The target is a DUF402 domain-containing protein from unclassified Chloroflexota.

Target sequence: MQSSEEFTVHKLDFQGHEVWRYAGRVLARHASSLTLEAVFDHDDEEFFGLRLQRGDRFVETYYIDRWYNVFAIYDGEQGGLKGWYCNIARPARIEANDLFAEDLALDLIVDRRGKWWVADEAEFEALPITKDDRRRASEALTELQRLASARAGPFSAQA

Starting minibinder: LNKDYSGLKMNREERKNARRILELLKLGERNADDPEKNRSYARQIEDIIEENDFSSEVKEFLYEILEGFRMGLHSRVREPLKYALLQGGMIVQ

Backbone model:
Amino acid sequence: MQSSEEFTVHKLDFQGHEVWRYAGRVLARHASSLTLEAVFDHDDEEFFGLRLQRGDRFVETYYIDRWYNVFAIYDGEQGGLKGWYCNIARPARIEANDLFAEDLALDLIVDRRGKWWVADEAEFEALPITKDDRRRASEALTELQRLASARAGPFSAQA
Amino acid sequence: LNKDYSGLKMNREERKNARRILELLKLGERNADDPEKNRSYARQIEDIIEENDFSSEVKEFLYEILEGFRMGLHSRVREPLKYALLQGGMIVQ
Repeated sequence: MQSSEEFTVHKLDFQGHEVWRYAGRVLARHASSLTLEAVFDHDDEEFFGLRLQRGDRFVETYYIDRWYNVFAIYDGEQGGLKGWYCNIARPARIEANDLFAEDLALDLIVDRRGKWWVADEAEFEALPITKDDRRRASEALTELQRLASARAGPFSAQA
Repeated sequence: LNKDYSGLKMNREERKNARRILELLKLGERNADDPEKNRSYARQIEDIIEENDFSSEVKEFLYEILEGFRMGLHSRVREPLKYALLQGGMIVQ
């Protein structure tokens, strides 16, 4: 489907309080996932070893049954993949054209070669979340690291 | 935060200084049990806001961040600043 359809993404903290919102254009909609697109519109900058430039495309996949979301970042001029930014969050909830995700602080940055870096581990450890939430978040991070190293799942895409 | 900052744009210098503030917010969160360190971090954040050029909208946002930090609302100030740096000003084509 060729679509100008937009979603509003509501980023919530671990307690469910909205801390940020943004819009994305729908690229794909599946039974358990939603993929949105937005374009980087700032001066060039370095982000965890990824060089972001004005025009770069963020292809953002949210899952209703996984404890992560994955943003694939593509060069705006050449179209090639630059890397991935992954966020550990409780599974997304979708209501009409709104998506809600509760952020659990952990991020994983993955370069084109599958090398990764974890961000905000100390902040995650400080969160007063339940034992079950902590286990699910930790398992999600481990799974992402495994998939990234294997160039599998969300990380199997090539520009 | 008192206002929706999702459309906030920061130029290169503003983003550079906002990242310095983000790191101070993280230090405060890691050292939440040390009030003297947190007062020092808050002073450093305030100095960055006051000593550098920010648009009035960005400055307003950053002062709300600082106010929340002084209240000990660590994740509730860290996350909005992180998202402003990552996704602020992104557009839909």

All structures and binding effects here are predicted by computer, not measured in a laboratory.

Trial 1. What does R76N+K82S do in the binder's helix 4?

Prediction: It scores level with the starting design, which remains the running best. N76 hydrogen-bonds to target D13, which arginine only grazed, while S82 gives up salt bridges to target D107 and D120. Gain and loss may cancel.

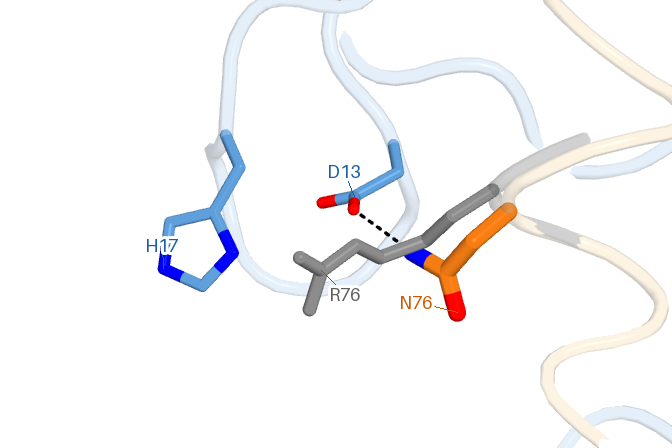
R76N beside target D13 and H17, with the old side chain gray, the new one orange and target residues blue. Throughout, dashed lines are the polar contacts of just the one model drawn; the text follows the consensus of the predictions, so the two can differ.

Trial 2. How does D4K+M10Q+I91A fare in the binder's end loops?

Prediction: It scores far below the running best. Q10 finds new hydrogen bonds, but K4 leaves target R21, and A91 loses isoleucine's contact with target D41 and backbone pairing with target V39. Loosening that tail is a plausible cause, though no swap is isolated.

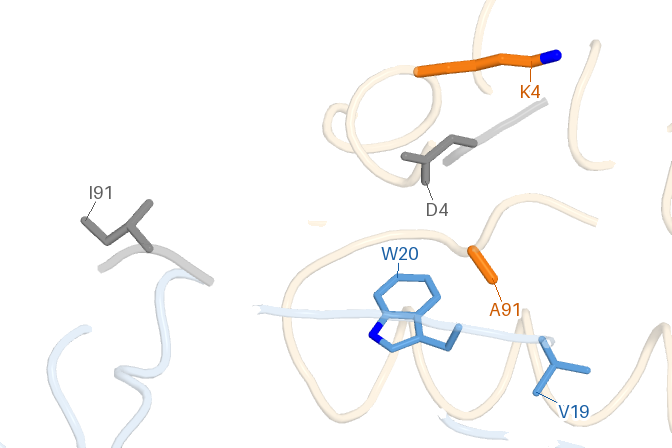
I91A and D4K with target V19 and W20, the old binder laid onto the new pose.

Trial 3. What follows from R15K+R30I in helix 1?

Prediction: Binding is predicted to be worse. K15 keeps arginine's links to target H42 and E45. I30 still touches target A122 but cannot form a salt bridge with target E123, the likelier cost.

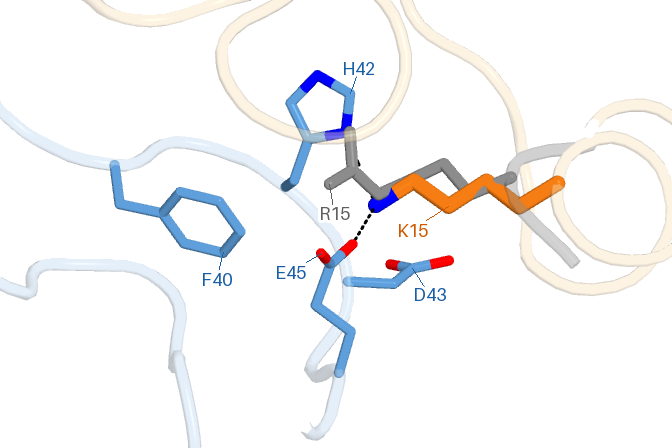
R15K near target F40, H42, D43 and E45.

Trial 4. What about R76Y+E79M+G88L, in and just after helix 4?

Prediction: The variant is far inferior by the score. It cannot be placed reliably on the target, so its contacts are unknown. Binder G88 had a backbone hydrogen bond to target H42, and leucine may not fit there, but any of the swaps could be responsible.

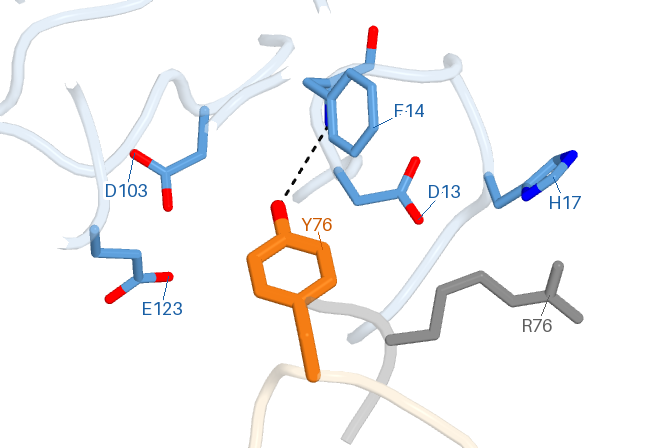
R76Y with target D13, F14, H17, D103 and E123.

Trial 5. How does L1M+S75N compare, at the N-terminus and in helix 4?

Prediction: It scores above the running best and replaces it. Binder position 1 makes no lasting contact in either form. N75 keeps serine's contact with target F14, and its longer amide side chain hydrogen-bonds to target D13, which may explain the gain.

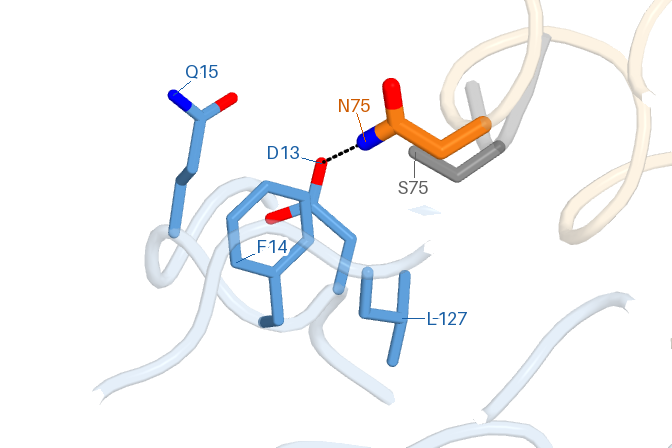
S75N near target D13, F14, Q15 and L127.

Trial 6. What happens with L8I+F61T+Q87A, in the opening loop and helices 3 and 4?

Prediction: The design is predicted to bind far worse. Binder position 8 only skims target W20 either way. T61 loses phenylalanine's contact with that tryptophan, and A87 loses glutamine's with target Y22. Smaller side chains probably leave this aromatic patch poorly covered.

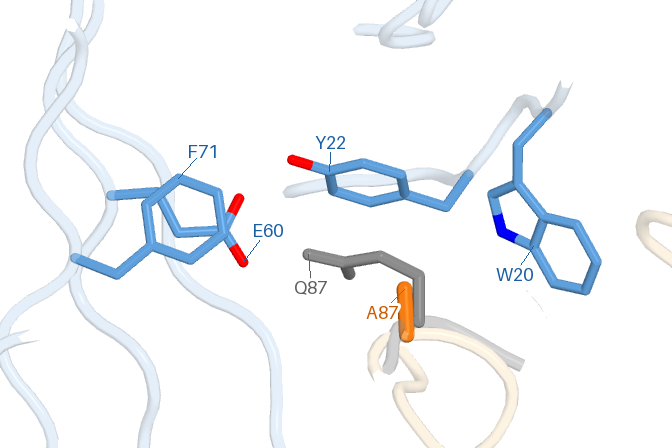
Q87A with target W20, Y22, E60 and F71.

Trial 7. Where does E79L+Q87I+I91T, in helix 4 and the tail, leave the design?

Prediction: It is superior by the score and becomes the running best. L79 removes a negative charge beside target D103 and rests against target D13, V19 and D103. I87 reaches target W20 as well as Y22, while T91 preserves the backbone pairing with target V39. Less repulsion and more nonpolar contact may both help.

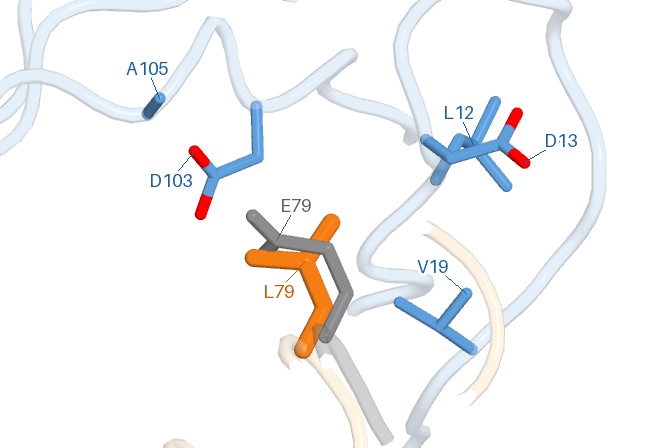
E79L among target L12, D13, V19, D103 and A105.

Trial 8. What does L85D do on its own in helix 4?

Prediction: It is predicted to impair binding severely, and no dependable pose emerges. Binder L85 had no regular target contact, so contacts do not explain this. Aspartate might destabilize the helix or be repelled by the acidic target surface nearby.

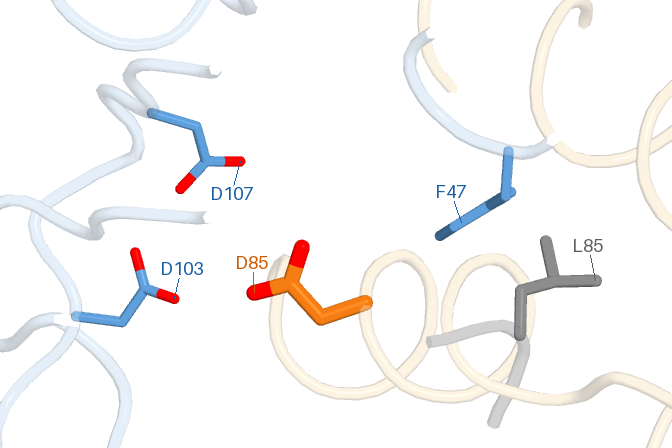
L85D with target F47, D103 and D107, the variant laid onto the earlier design's pose.

Trial 9. How does R15N+R30I+Q93M perform, in helix 1 and at the C-terminus?

Prediction: It scores below the running best. N15 trades a salt bridge with target E45 for a hydrogen bond and lets go of target H42 and D43. I30 again forfeits the bridge to target E123, while M93 stays against target V39. Helix 1 seems to need its positive charges.

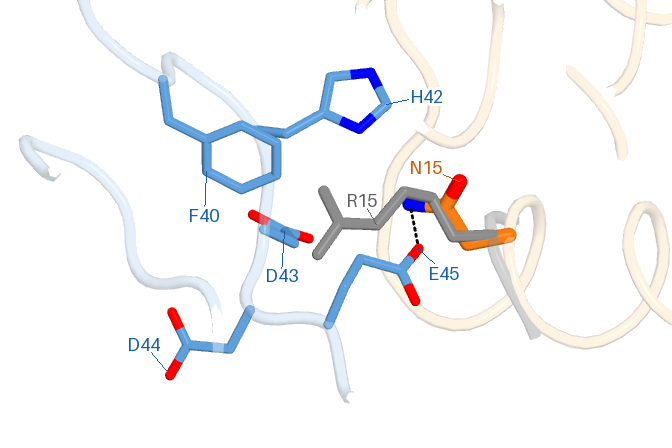
R15N near target F40, H42, D43, D44 and E45.

Trial 10. What comes of N75K+T91F, in helix 4 and the tail?

Prediction: Predicted binding is much worse, and the binder shifts position. K75 leaves target F14, and F91 loses threonine's hold on target V39 and D41, merely brushing H42. The ring may be too bulky there, though the lysine could also contribute.

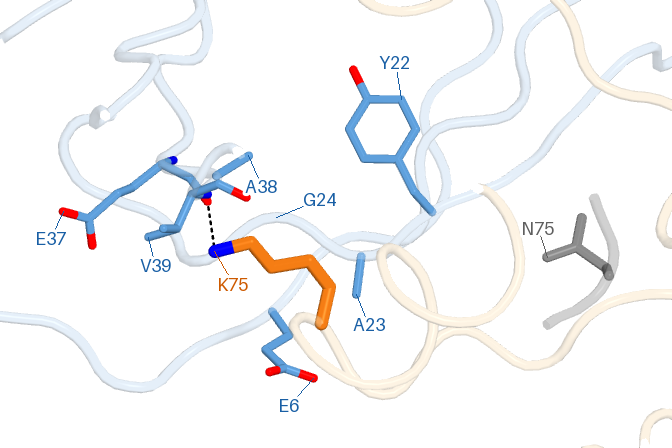
N75K with target E6, Y22, A23, G24 and E37 to V39, the old binder laid onto the new pose.

Trial 11. What is the effect of M10I+L79F, in the opening loop and helix 4?

Prediction: This pair is inferior by the score. I10 loses methionine's backbone hydrogen bond to target H42. F79 keeps leucine's partners and adds target A105, but binder K82 loses its hydrogen bond to target Y85. The larger ring may disturb its neighbours.

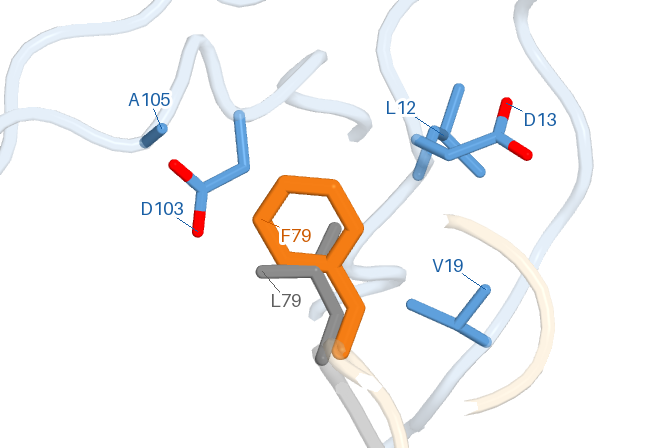
L79F among target L12, D13, V19, D103 and A105.

Trial 12. What does the charge reversal R12E do in helix 1?

Prediction: It scores about the same as the running best and is not kept. Arginine's hydrogen bond to the backbone of target D44 goes. E12 brings a like charge near target D43 but bonds to it through its own backbone, perhaps compensating.

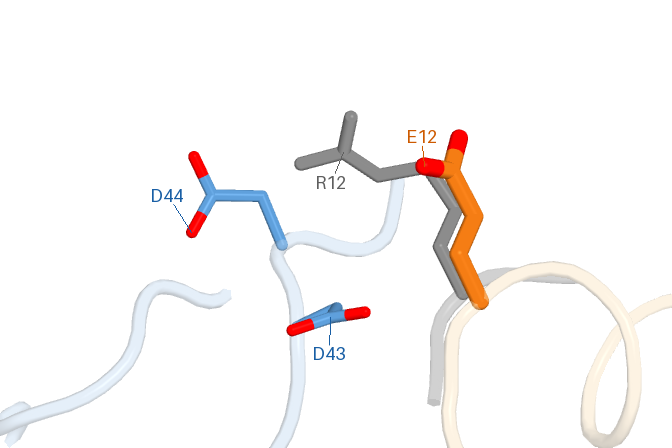
R12E beside target D43 and D44.

Trial 13. How does F61A+R78A+K82R fare in helices 3 and 4?

Prediction: It scores far below the running best. A61 loses target W20, and A78 loses target E123. R82 keeps the salt bridge to target D107 and gains D120, but releases D103 and Y85. As in trial 6, shrinking binder F61 accompanies a large drop, although neither trial isolates it.

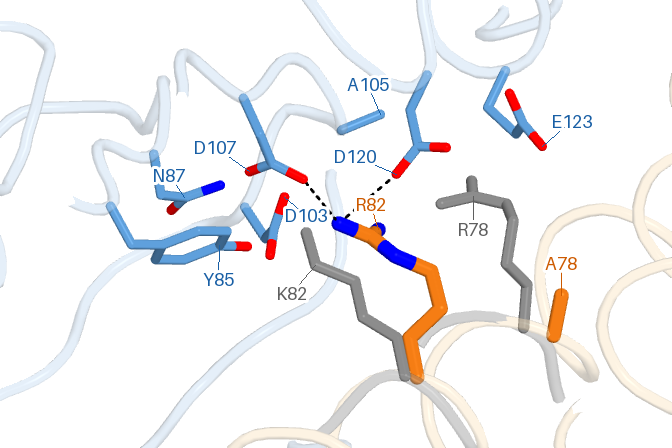
K82R and R78A with target Y85, N87, D103, A105, D107, D120 and E123.

Trial 14. What does P80R change in helix 4?

Prediction: The swap is predicted to improve binding and is carried forward. R80 keeps proline's contact with target V19 and adds a hydrogen bond to its backbone, which proline cannot donate. Nearby, binder R76 gains a salt bridge to target D13, and binder N75 moves from target F14 to L127. Removing proline may also relax the helix.

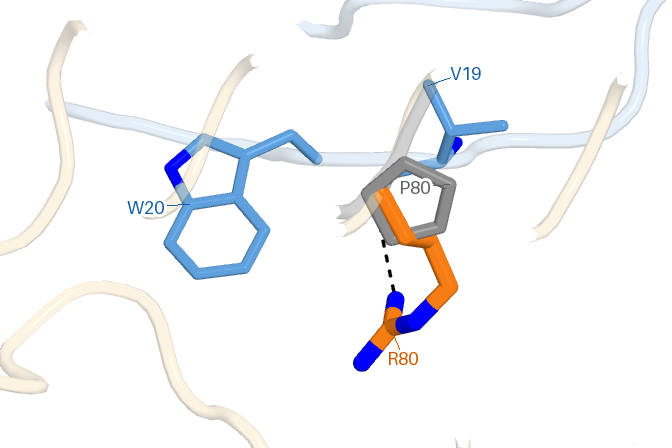
P80R beside target V19 and W20.

Trial 15. What about M71E+I87L, in helices 3 and 4?

Prediction: Predicted binding is essentially unchanged, so the running best stands. Binder position 71 stays clear of the target. L87 covers target W20 and Y22 as isoleucine did and also reaches target K11, suggesting that either branched side chain serves.

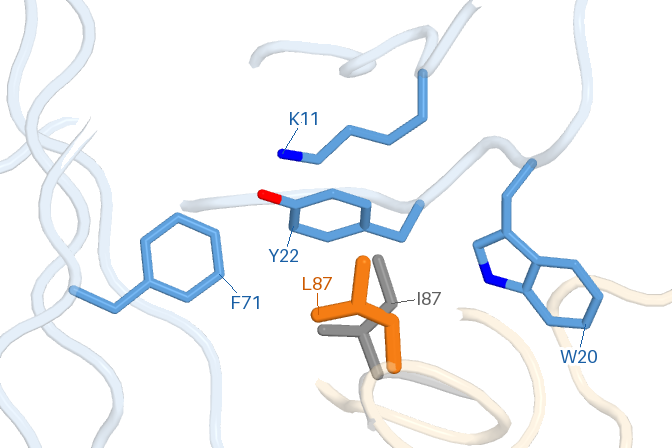
I87L with target K11, W20, Y22 and F71.

Trial 16. How does R80H compare in helix 4?

Prediction: It scores on a par with the running best, and arginine stays. H80 likewise touches target V19 and hydrogen-bonds to its backbone. Since histidine is mostly neutral, that bond or the absence of proline probably matters more than charge.

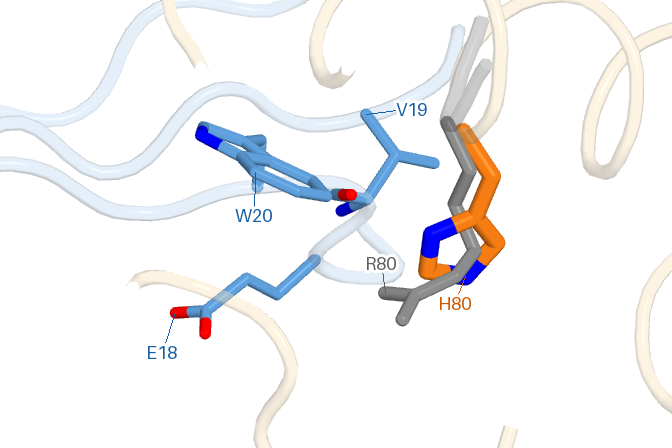
R80H near target E18, V19 and W20.

Trial 17. What follows from N75Y+M90G, in helix 4 and the tail?

Prediction: The pair is predicted to impair binding. Y75 keeps target L127 and adds F14, P128 and a hydrogen bond to the backbone of A126. However, G90 vacates methionine's site among target A38, V39, F40 and F58, and binder T91 loses its backbone pairing. Losing this anchor probably outweighs the new contacts.

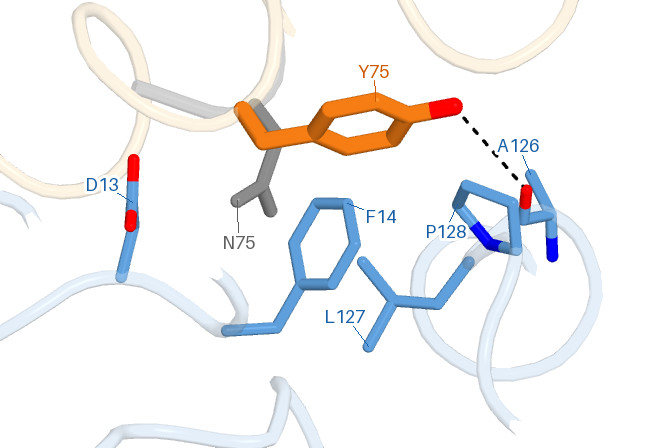
N75Y with target D13, F14, A126, L127 and P128.

Trial 18. What does M10L+R12S do, in the opening loop and helix 1?

Prediction: The score barely moves, and neither swap is kept. Binder position 10 grazes target H42 either way. S12 retains the backbone hydrogen bond to target D43, which may be why arginine is dispensable.

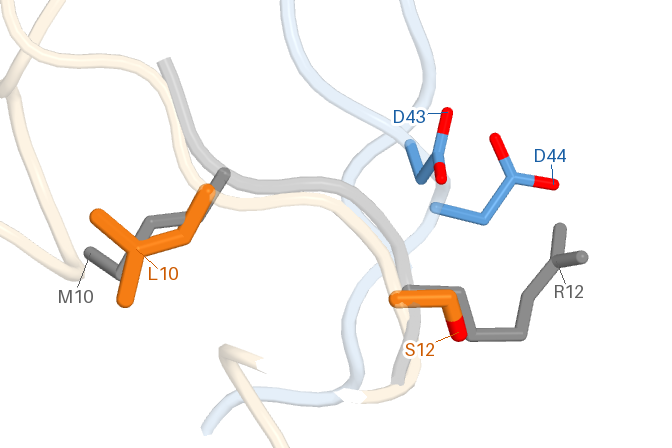
R12S and M10L near target D43 and D44.

The overall best comes from trial 14. It carries L1M+S75N+E79L+P80R+Q87I+I91T and is predicted to bind far better than the start, with a confidently modelled interface.

Final design: MNKDYSGLKMNREERKNARRILELLKLGERNADDPEKNRSYARQIEDIIEENDFSSEVKEFLYEILEGFRMGLHNRVRLRLKYALLIGGMTVQ

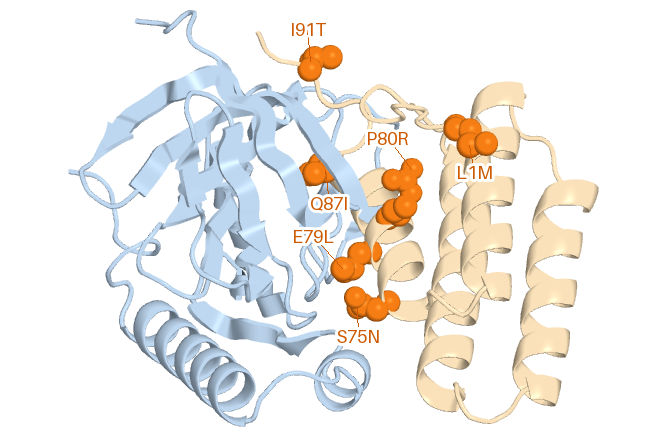
The final complex, target pale blue and binder pale orange, with side chains that differ from the start as orange spheres.

For this target, the predictions favor nonpolar cover over its V19, W20 and Y22, supplied by binder F61, L79, Y83 and isoleucine or leucine at 87. Binder position 80 does better with a hydrogen-bond donor, arginine or histidine, than with proline. In the tail, they favor binder M90 against target F40 and F58, and threonine or isoleucine at 91 pairing with the backbone of target V39.

They also favor positive charges facing the target's acids: binder R15 toward target E45, binder R30 toward target E123, and binder K82 toward target D103 and D107. Binder position 12 is tolerant.

Avoid aspartate at binder position 85. On weaker evidence, because the swaps came in groups, avoid shrinking binder F61 or M90, neutralizing R30, enlarging G88 or L79, and placing alanine or phenylalanine at 91.